Editing a nanobody against a DUF4936 domain protein

The most distinctive residue of this site is an aspartate, a negative charge sitting near one end of a helix face made largely of alanines and other nonpolar side chains. It belongs to the target, a DUF4936 domain-containing protein from Betaproteobacteria, and the binder was a nanobody (VHH). All structures and outcomes below are predictions from a model, and none was checked in an experiment.

Target sequence: MQTLFVYYKLPVTEHDKWRPQVEAFQNELRQKWSGLSTSLMQRPEATPEGIETWMEIYSHEKGVTQEIMDSIAALAIAHGLPPKRMAEFFIPLR

Starting nanobody: EVQLVESGGGLVQPGGSLRLSCAASGYTFSIRAMGWYRQAPGKGREFVAAITRSGKAYYADSVKGRFTISRDNSKNTVYLQMNSLRAEDTAVYYCAALTMGSEIEIYWGQGTQVTVSS

Structure prediction before any mutation:
């Protein structure tokens, strides 16, 4: 059962611009997908250059399926999320 | 790399229709969704519609009931059928594709002009 991790770097000066966008996106996803859990986290401190690192986490009791992934993609377009983000899938340790 | 080429824009009278096309080429296997944005003169870009690989569509409220997004998977092409056009629909329409490999990226086309004028 896959968990999706999405992470990226942002200037501290853009924090207030992007936070409500990502939160609205995650709220809509949870409304459309029963049992979907979302989190929005950051590293404790920005770099000396003023760069934050954010982590979005998506999990579902049945895993983040291809259909959920497609929904994430279409809604990311609809909400105008930051364009360059890293994505990684993890499973429970075997 | 993904390249997007829009076509089908033009001049049309109010109440008319146009069909926009966007053909994707290059590394298209990683595309999970495609969509349309528009930008009117002096305004920011505005979401219009998006569609998933399976064909589930999403619309901005301003175009619901008038615009229909669709796709042809065999041609890696998405379409925007625009009906009951109004002056406020005048804009450059941009195709977007979102890829989800090890990176999530959005690719944009060059835009196609739609002008609704009597």
């Amino acid at each position: 059962m896959q968990t999706l991790f999405v992470y990226y770097k942002l200037p501290v000066t853009e924090h207030d611009k992007w936070r409500p966008q990502v939160e609205a996106f995650q709220n809509e996803l949870r409304q459309k997908w029963s049992g979907l859990s979302t989190s929005l986290m950051q590293r404790p401190e920005a770099t000396p250059e003023g760069i934050e690192t954010w982590m979005e986490i998506y999990s579902h009791e049945k895993g983040v399926t291809q259909e959920i992934m497609d929904s994430i993609a279409a809604l990311a377009i609809a909400h105008g999320l930051p364009p360059k983000r890293m994505a990684e899938f993890f499973i429970p340790l075997r | 790399e993904v390249q997007l080429v829009e076509s089908g824009g033009g001049l049309v009278q109010p109440g008319g229709s146009l069909r926009l096309s966007c053909a994707a080429s290059g590394y298209t296997f990683s595309i999970r969704a495609m969509g349309w944005y528009r930008q009117a003169p002096g305004k920011g870009r505005e979401f219009v519609a998006a569609i998933t690989r399976s064909g589930k569509a999403y619309y901005a409220d301003s175009v619901k009931g008038r615009f229909t997004i669709s796709r042809d998977n065999s041609k890696n092409t998405v379409y925007l059928q625009m009906n009951s056009l109004r002056a406020e629909d005048t804009a450059v329409y941009y195709c977007a594709a979102l890829t989800m490999g090890s990176e999530i990226e959005i690719y944009w086309g060059q835009g196609t002009q739609v002008t609704v004028s009597s």

Numbering runs sequentially along each chain, without an antibody scheme. The aspartate is the target's Asp70, and in the starting model the binder's Arg32 (CDR1) and Arg53 (CDR2) both paired with it. Farther along the helix, the binder's framework residues Tyr37 and Phe47 rested on the target's Ile77, while CDR3 ran alongside the target strand carrying Arg85 to Ala87. Each step edited the working design, meaning the best nanobody up to that point.

Step 1. The edits were Arg32Gln in CDR1 and Tyr58Phe in CDR2. Arg32 had a salt bridge to the target's Asp70, a hydrogen bond to Gln66 and contact with Met69. Tyr58 lay against the target's Lys32, Ala74 and Leu75 and hydrogen-bonded to Ser71. The pair was predicted to make the nanobody a much weaker binder than the working design, and was dropped. Gln32 only grazed the helix, and Phe58 lost both Ser71 and Leu75. Removing a charge partner of Asp70 is a plausible cause, but the missing hydroxyl may also have mattered.

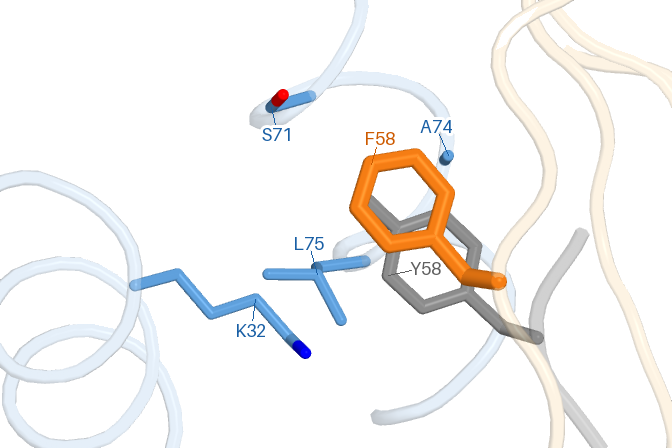
Tyr58Phe beside the target's Lys32, Ser71, Ala74 and Leu75, with the old side chain gray, the new one orange and target residues blue. Here and below, any dashes link polar atoms that lie close in one sampled model; only those that persist from model to model count as bonds in the text.

Step 2. Arg53Asp and Ser54Asn changed neighboring positions in CDR2. Arg53 had bonded to the target's Gln66 and Asp70, whereas Ser54 hardly reached Asp70. The modelled complex held together far less tightly than that of the working design, so neither edit was kept. Asn54 gained a hydrogen bond to Asp70, but Asp53 placed a negative charge next to that same carboxylate, and the binder's Arg32 lost its hold on Gln66 and Met69. Trading attraction for repulsion probably outweighed the new bond.

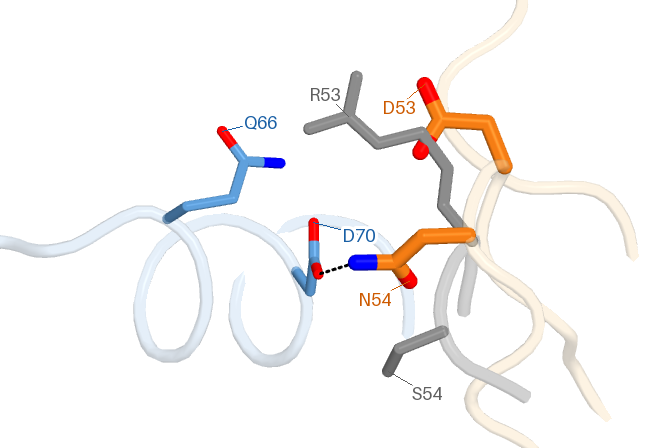
Arg53Asp and Ser54Asn with the target's Gln66 and Asp70.

Step 3. Ala33Tyr in CDR1 came with Thr52Arg in CDR2. Ala33 had sat against the target's Ala73 and Ala74, and Thr52 against Asp70. The computed outcome was a strongly destabilized complex, and the working design stayed as it was. The model could not place this variant reliably, leaving no contacts to interpret. Two much larger side chains may have crowded a close fit against the helix, though that is only a guess.

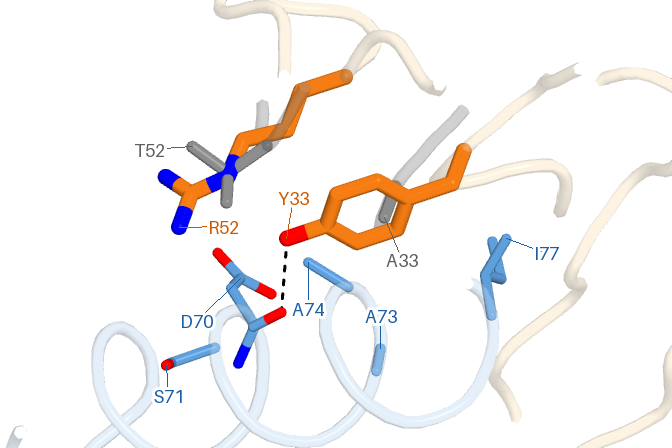
Ala33Tyr and Thr52Arg near the target's Asp70, Ser71, Ala73, Ala74 and Ile77.

Step 4. Arg53Ala, made alone, shortened the CDR2 side chain that had a hydrogen bond to the target's Gln66 and a salt bridge to Asp70. Predicted affinity was lower than for the working design, and the arginine stayed. Ala53 scarcely touched Asp70. This suggests that the arginine contributed in its own right, so the loss in step 2 was probably more than repulsion from the incoming aspartate.

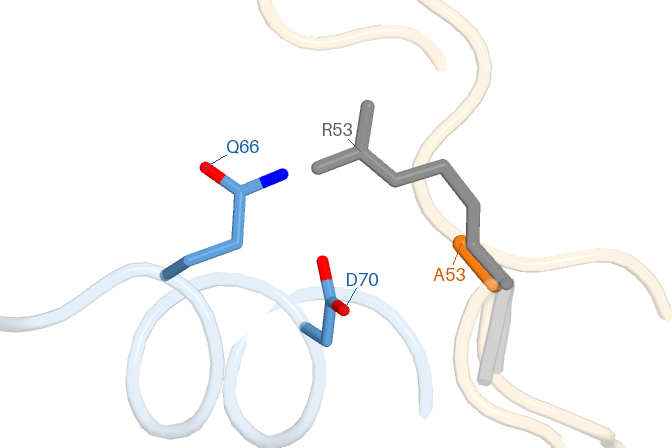
Arg53Ala with the target's Gln66 and Asp70.

Step 5. Ile106Phe replaced a CDR3 residue that had only brushed the target's Leu81. Relative to the working design, the variant was expected to bind worse, and it was set aside. Yet Phe106 lay against the target's Ala76, Ile77 and Pro83, and the binder's Glu103 gained a salt bridge to Lys84. The contacts do not explain the loss, a reminder that touching more of the target need not help.

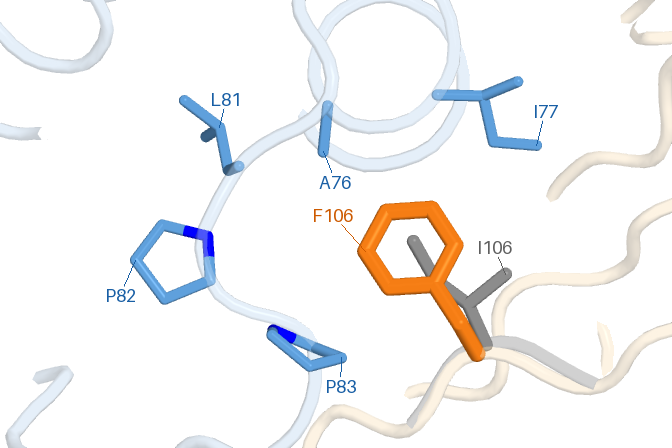
Ile106Phe among the target's Ala76, Ile77, Leu81, Pro82 and Pro83.

Step 6. Thr52Gln in CDR2 was combined with Ile104Trp in CDR3. Thr52 had touched the target's Asp70. Ile104 had contacted the target's Val6, Arg85 and Ala87, with a main-chain hydrogen bond to Arg85. Against the working design, predicted binding was stronger, and both edits were carried forward. Gln52 stayed on Asp70, while Trp104 kept the isoleucine's contacts and also reached Leu4 and Ile72. The binder's Met100 shifted from the target's Met69 to Ile72, and Tyr58 lost its bond to Ser71. The indole plausibly filled the nonpolar space between helix and strands better, but this step could not divide the credit.

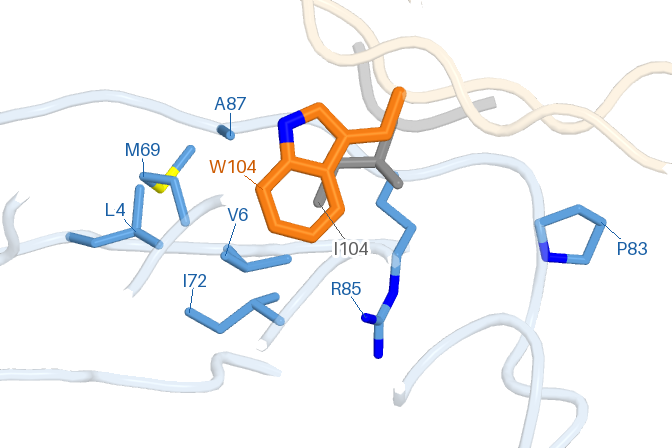
Ile104Trp among the target's Leu4, Val6, Met69, Ile72, Pro83, Arg85 and Ala87.

Step 7. Ala33Leu enlarged the CDR1 residue facing the target's Ala73 and Ala74. The model suggested that this would weaken the nanobody relative to the working design, and it was not kept. Leu33 touched Ala74 and Ile77 instead, and hydrogen bonds disappeared between the binder's Arg32 and the target's Gln66, and between Tyr37 and the backbone of Ile77. The extra bulk likely disturbed how the nanobody sat on the helix, which would also fit the tyrosine tried here in step 3.

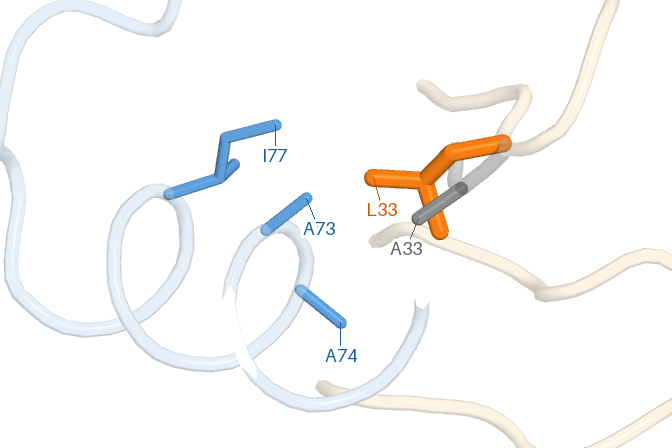
Ile77, Ala73 and Ala74 of the target around the Ala33Leu edit.

Step 8. Ile106Thr changed a CDR3 side chain that by then rested on the target's Pro83. The complex was predicted to be tighter than that of the working design, so this variant took its place. Thr106 kept the Pro83 contact and added a backbone-to-backbone hydrogen bond with it. Elsewhere, the binder's Trp104 reached Met69 and Arg32 bonded to the backbone of Gln66, although Ser102 lost its bond to Ala87. Since the new bond at position 106 used the main chain, threonine may have helped by letting the loop settle differently.

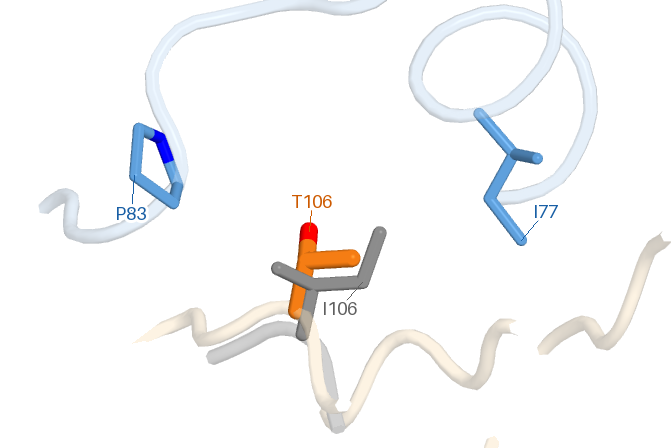
Ile106Thr next to the target's Ile77 and Pro83.

Step 9. The edits were Ser54Lys in CDR2 and Leu98Asn in CDR3. Ser54 had no lasting contact with the target, while Leu98 covered its Ala73 and Ile77. Together they markedly destabilized the modelled complex and were discarded. Lys54 found no steady partner either. Asn98 still touched Ala73 and Ile77, but the binder's Trp104 slipped away from Leu4 and Met69. A polar amide on this nonpolar patch was a likely liability, though this step could not separate it from the lysine.

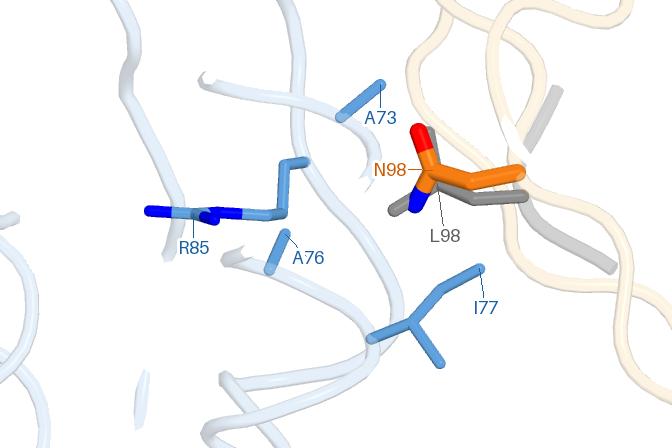
Leu98Asn with the target's Ala73, Ala76, Ile77 and Arg85.

Step 10. Leu98Asn was then made alone, again replacing the leucine over the target's Ala73 and Ile77. Computed affinity was lower than for the working design, and leucine remained. Asn98 kept both neighbors, but the binder's Trp104 lost Leu4 and Gln52 lost a contact with Ala74. An amide is probably a poor substitute for hydrocarbon here. The drop was smaller than in step 9, which implies that Lys54 had added a cost there that its contacts did not reveal.

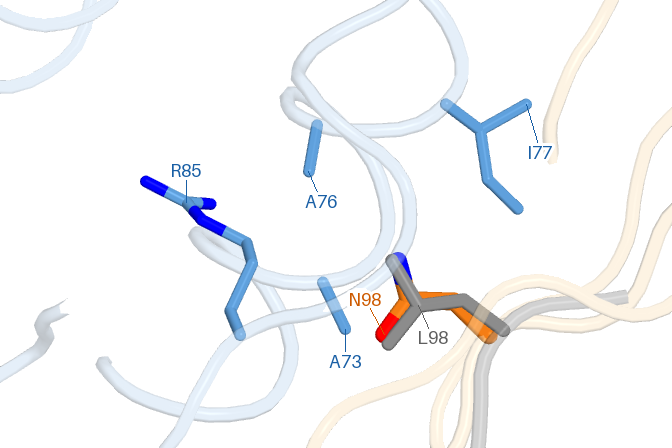
Leu98Asn as a single edit, with the target's Ala73, Ala76, Ile77 and Arg85.

Step 11. Leu98Glu put an acid in place of the same leucine on the target's Ala73 and Ile77. Compared with the working design, it was predicted to bind worse and was left behind. Glu98 retained those contacts and formed a salt bridge with the target's Arg85. That pairing apparently did not repay the cost of stripping water from a carboxylate and holding it against nonpolar surface.

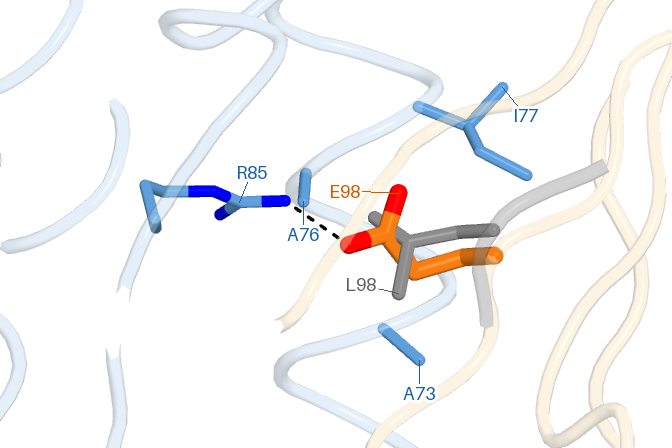
Leu98Glu with the target's Ala73, Ala76, Ile77 and Arg85.

Step 12. Gln52Thr restored the original CDR2 residue, removing a glutamine that touched the target's Asp70 and Ala74. Modelled binding came out weaker than the working design's, so glutamine was retained. Thr52 reached only Asp70. The longer side chain seems to have covered the helix better, which suggests that the gain in step 6 should not be credited to the tryptophan alone.

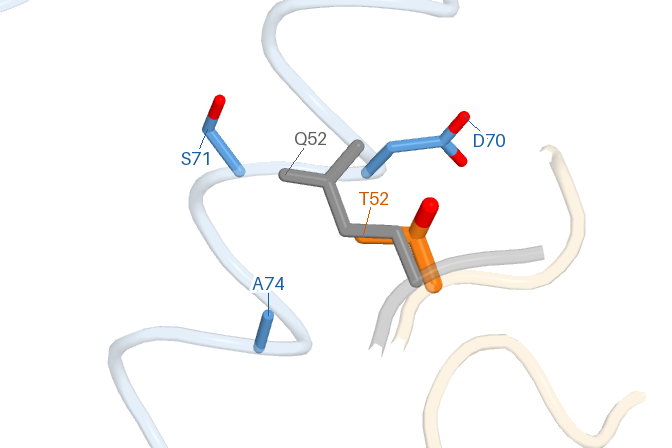
Gln52Thr with the target's Asp70, Ser71 and Ala74.

Step 13. Lys56Thr altered a CDR2 residue with no persistent target contact. The edit was expected to leave the nanobody about as potent as the working design, which stayed unchanged. Thr56 just skimmed the target's Lys32. The position probably lay too far out on the rim for this change of size and charge to matter.

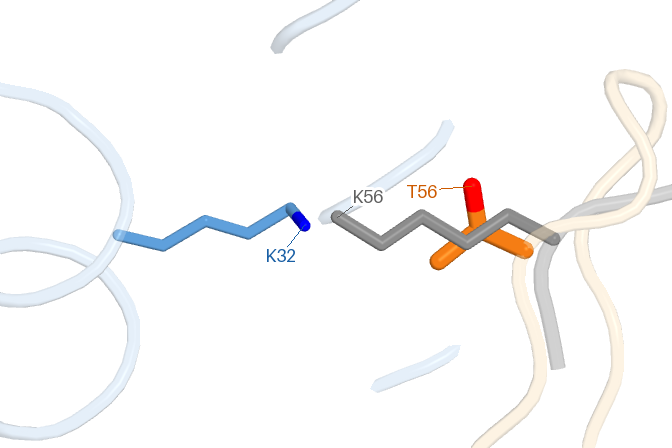
Lys56Thr near the target's Lys32.

Step 14. Thr99Ser removed a methyl group from a CDR3 residue that had no steady partner on the target. The predicted complex was about as tight as that of the working design, and the edit was not adopted. Ser99 likewise stayed clear of the target. A few contacts shifted around the binder's Arg32 and Gln52, apparently with little net effect.

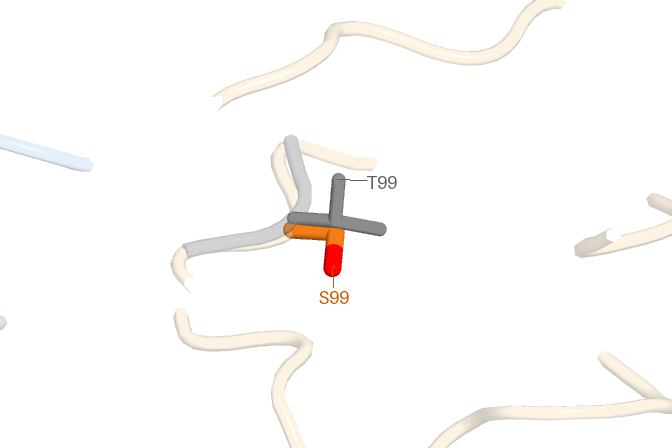
Thr99Ser, with no target residue near enough to be drawn.

Step 15. Leu98Tyr and Thr106Tyr were made together in CDR3. Leu98 had covered the target's Ala73 and Ile77, and Thr106 had touched Pro83 and bonded to its backbone. The pair stabilized the computed complex and became the working design. Tyr98 kept the leucine's contacts, added Ala76 and hydrogen-bonded to Arg85. Tyr106 lay on Ala76 and Ile77 and bonded to the backbone of Ala76 and Leu81. The binder's Trp104 gained a main-chain bond to Lys84, while Tyr37 lost its bond to Gly80. Tyrosine plausibly suited both spots by pairing a nonpolar ring with a hydroxyl, which Phe106 had lacked, but neither edit was tested alone.

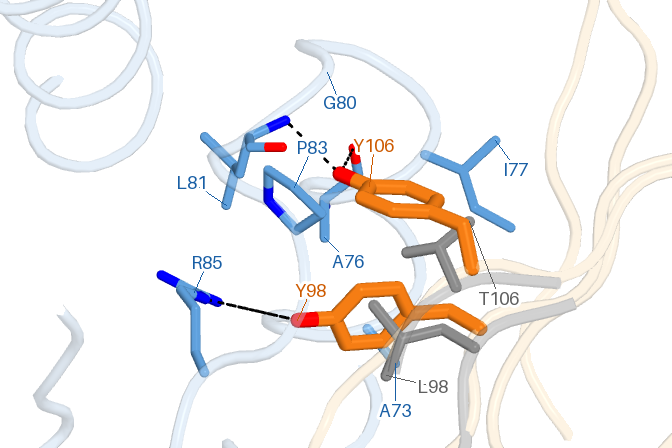
Leu98Tyr and Thr106Tyr with the target's Ala73, Ala76, Ile77, Gly80, Leu81, Pro83 and Arg85.

Step 16. Edit Glu103Trp replaced a CDR3 residue resting on the target's Met86. Predicted affinity was similar to that of the working design, so the glutamate stayed. Trp103 spread across the target's Lys84, Arg85 and Met86, but the binder's Trp104 lost its backbone bond to Lys84. The gain and loss may have cancelled, or this position may simply be tolerant.

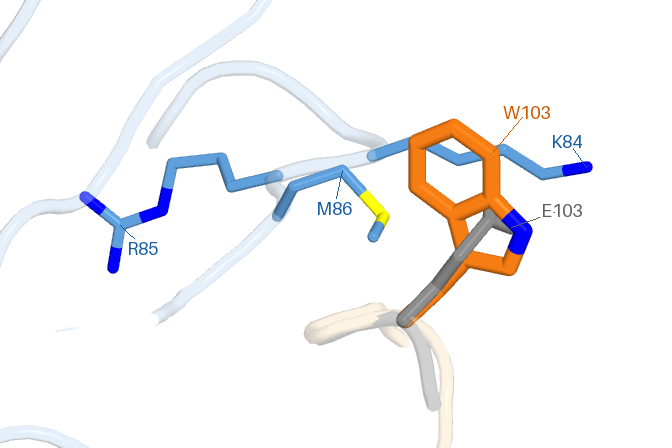
Glu103Trp along the target's Lys84, Arg85 and Met86.

Step 17. Tyr58Phe in CDR2 was paired with Met100Asn in CDR3. Tyr58 had contacted the target's Lys32, Ala74 and Leu75, and Met100 had lain on Met69, Ile72 and Ala73. Relative to the working design, this variant was predicted to bind far worse, and it was rejected. Phe58 kept the tyrosine's contacts, whereas Asn100 made no stable ones, and the binder's Trp104 lost Val6 and its bond to Lys84. That points toward the missing methionine, although Tyr58Phe appeared in two large losses and was never isolated.

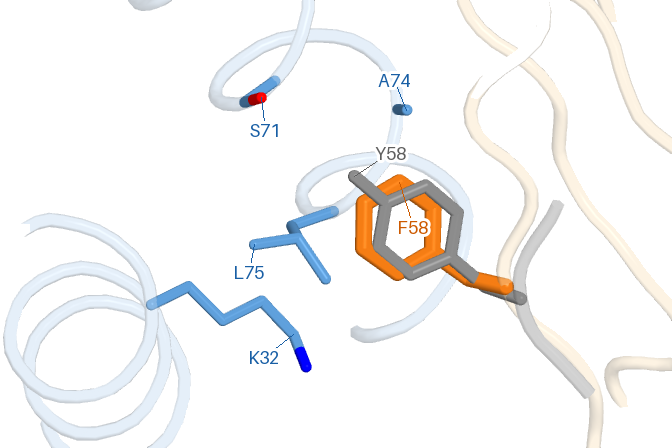
Tyr58Phe with the target's Lys32, Ser71, Ala74 and Leu75.

The best design overall was the one from step 15, which differed from the start by Thr52Gln, Leu98Tyr, Ile104Trp and Ile106Tyr. It was predicted to bind far better than the starting nanobody, with a confidently modelled interface.

Final nanobody: EVQLVESGGGLVQPGGSLRLSCAASGYTFSIRAMGWYRQAPGKGREFVAAIQRSGKAYYADSVKGRFTISRDNSKNTVYLQMNSLRAEDTAVYYCAAYTMGSEWEYYWGQGTQVTVSS

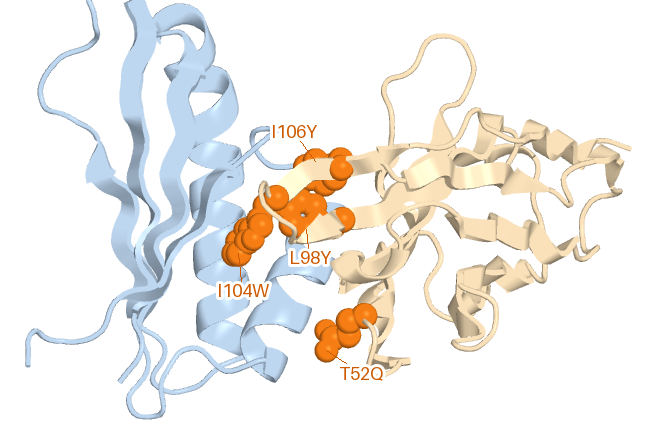
The whole final complex, with the target pale blue, the binder pale orange and the side chains that differ from the start as orange spheres.

At the Asp70 end of the target helix, the predictions favored positive charge, supplied by the binder's Arg32 and Arg53, with glutamine preferred over threonine at 52. Opposite the target's Ala73 and Ala74 they favored a small residue at binder position 33. The binder's Tyr37 and Phe47 covered the target's Ile77 without ever being varied, and Tyr58 lay on Ala74 and Leu75.

In CDR3, the favored design used large side chains with plenty of nonpolar surface: Met100 on the helix, Trp104 between helix and strands, and tyrosines at 98 and 106 that both covered the target's Ala76 and Ile77 and made hydrogen bonds. Binder positions 56, 99 and 103 tolerated the changes tried without predicted benefit. The predictions argued against removing or reversing the charge at 53, adding bulk at 33, and placing asparagine or glutamate at 98, and more tentatively against lysine at 54 and asparagine at 100. They also disfavored phenylalanine at 106, despite its extra contacts.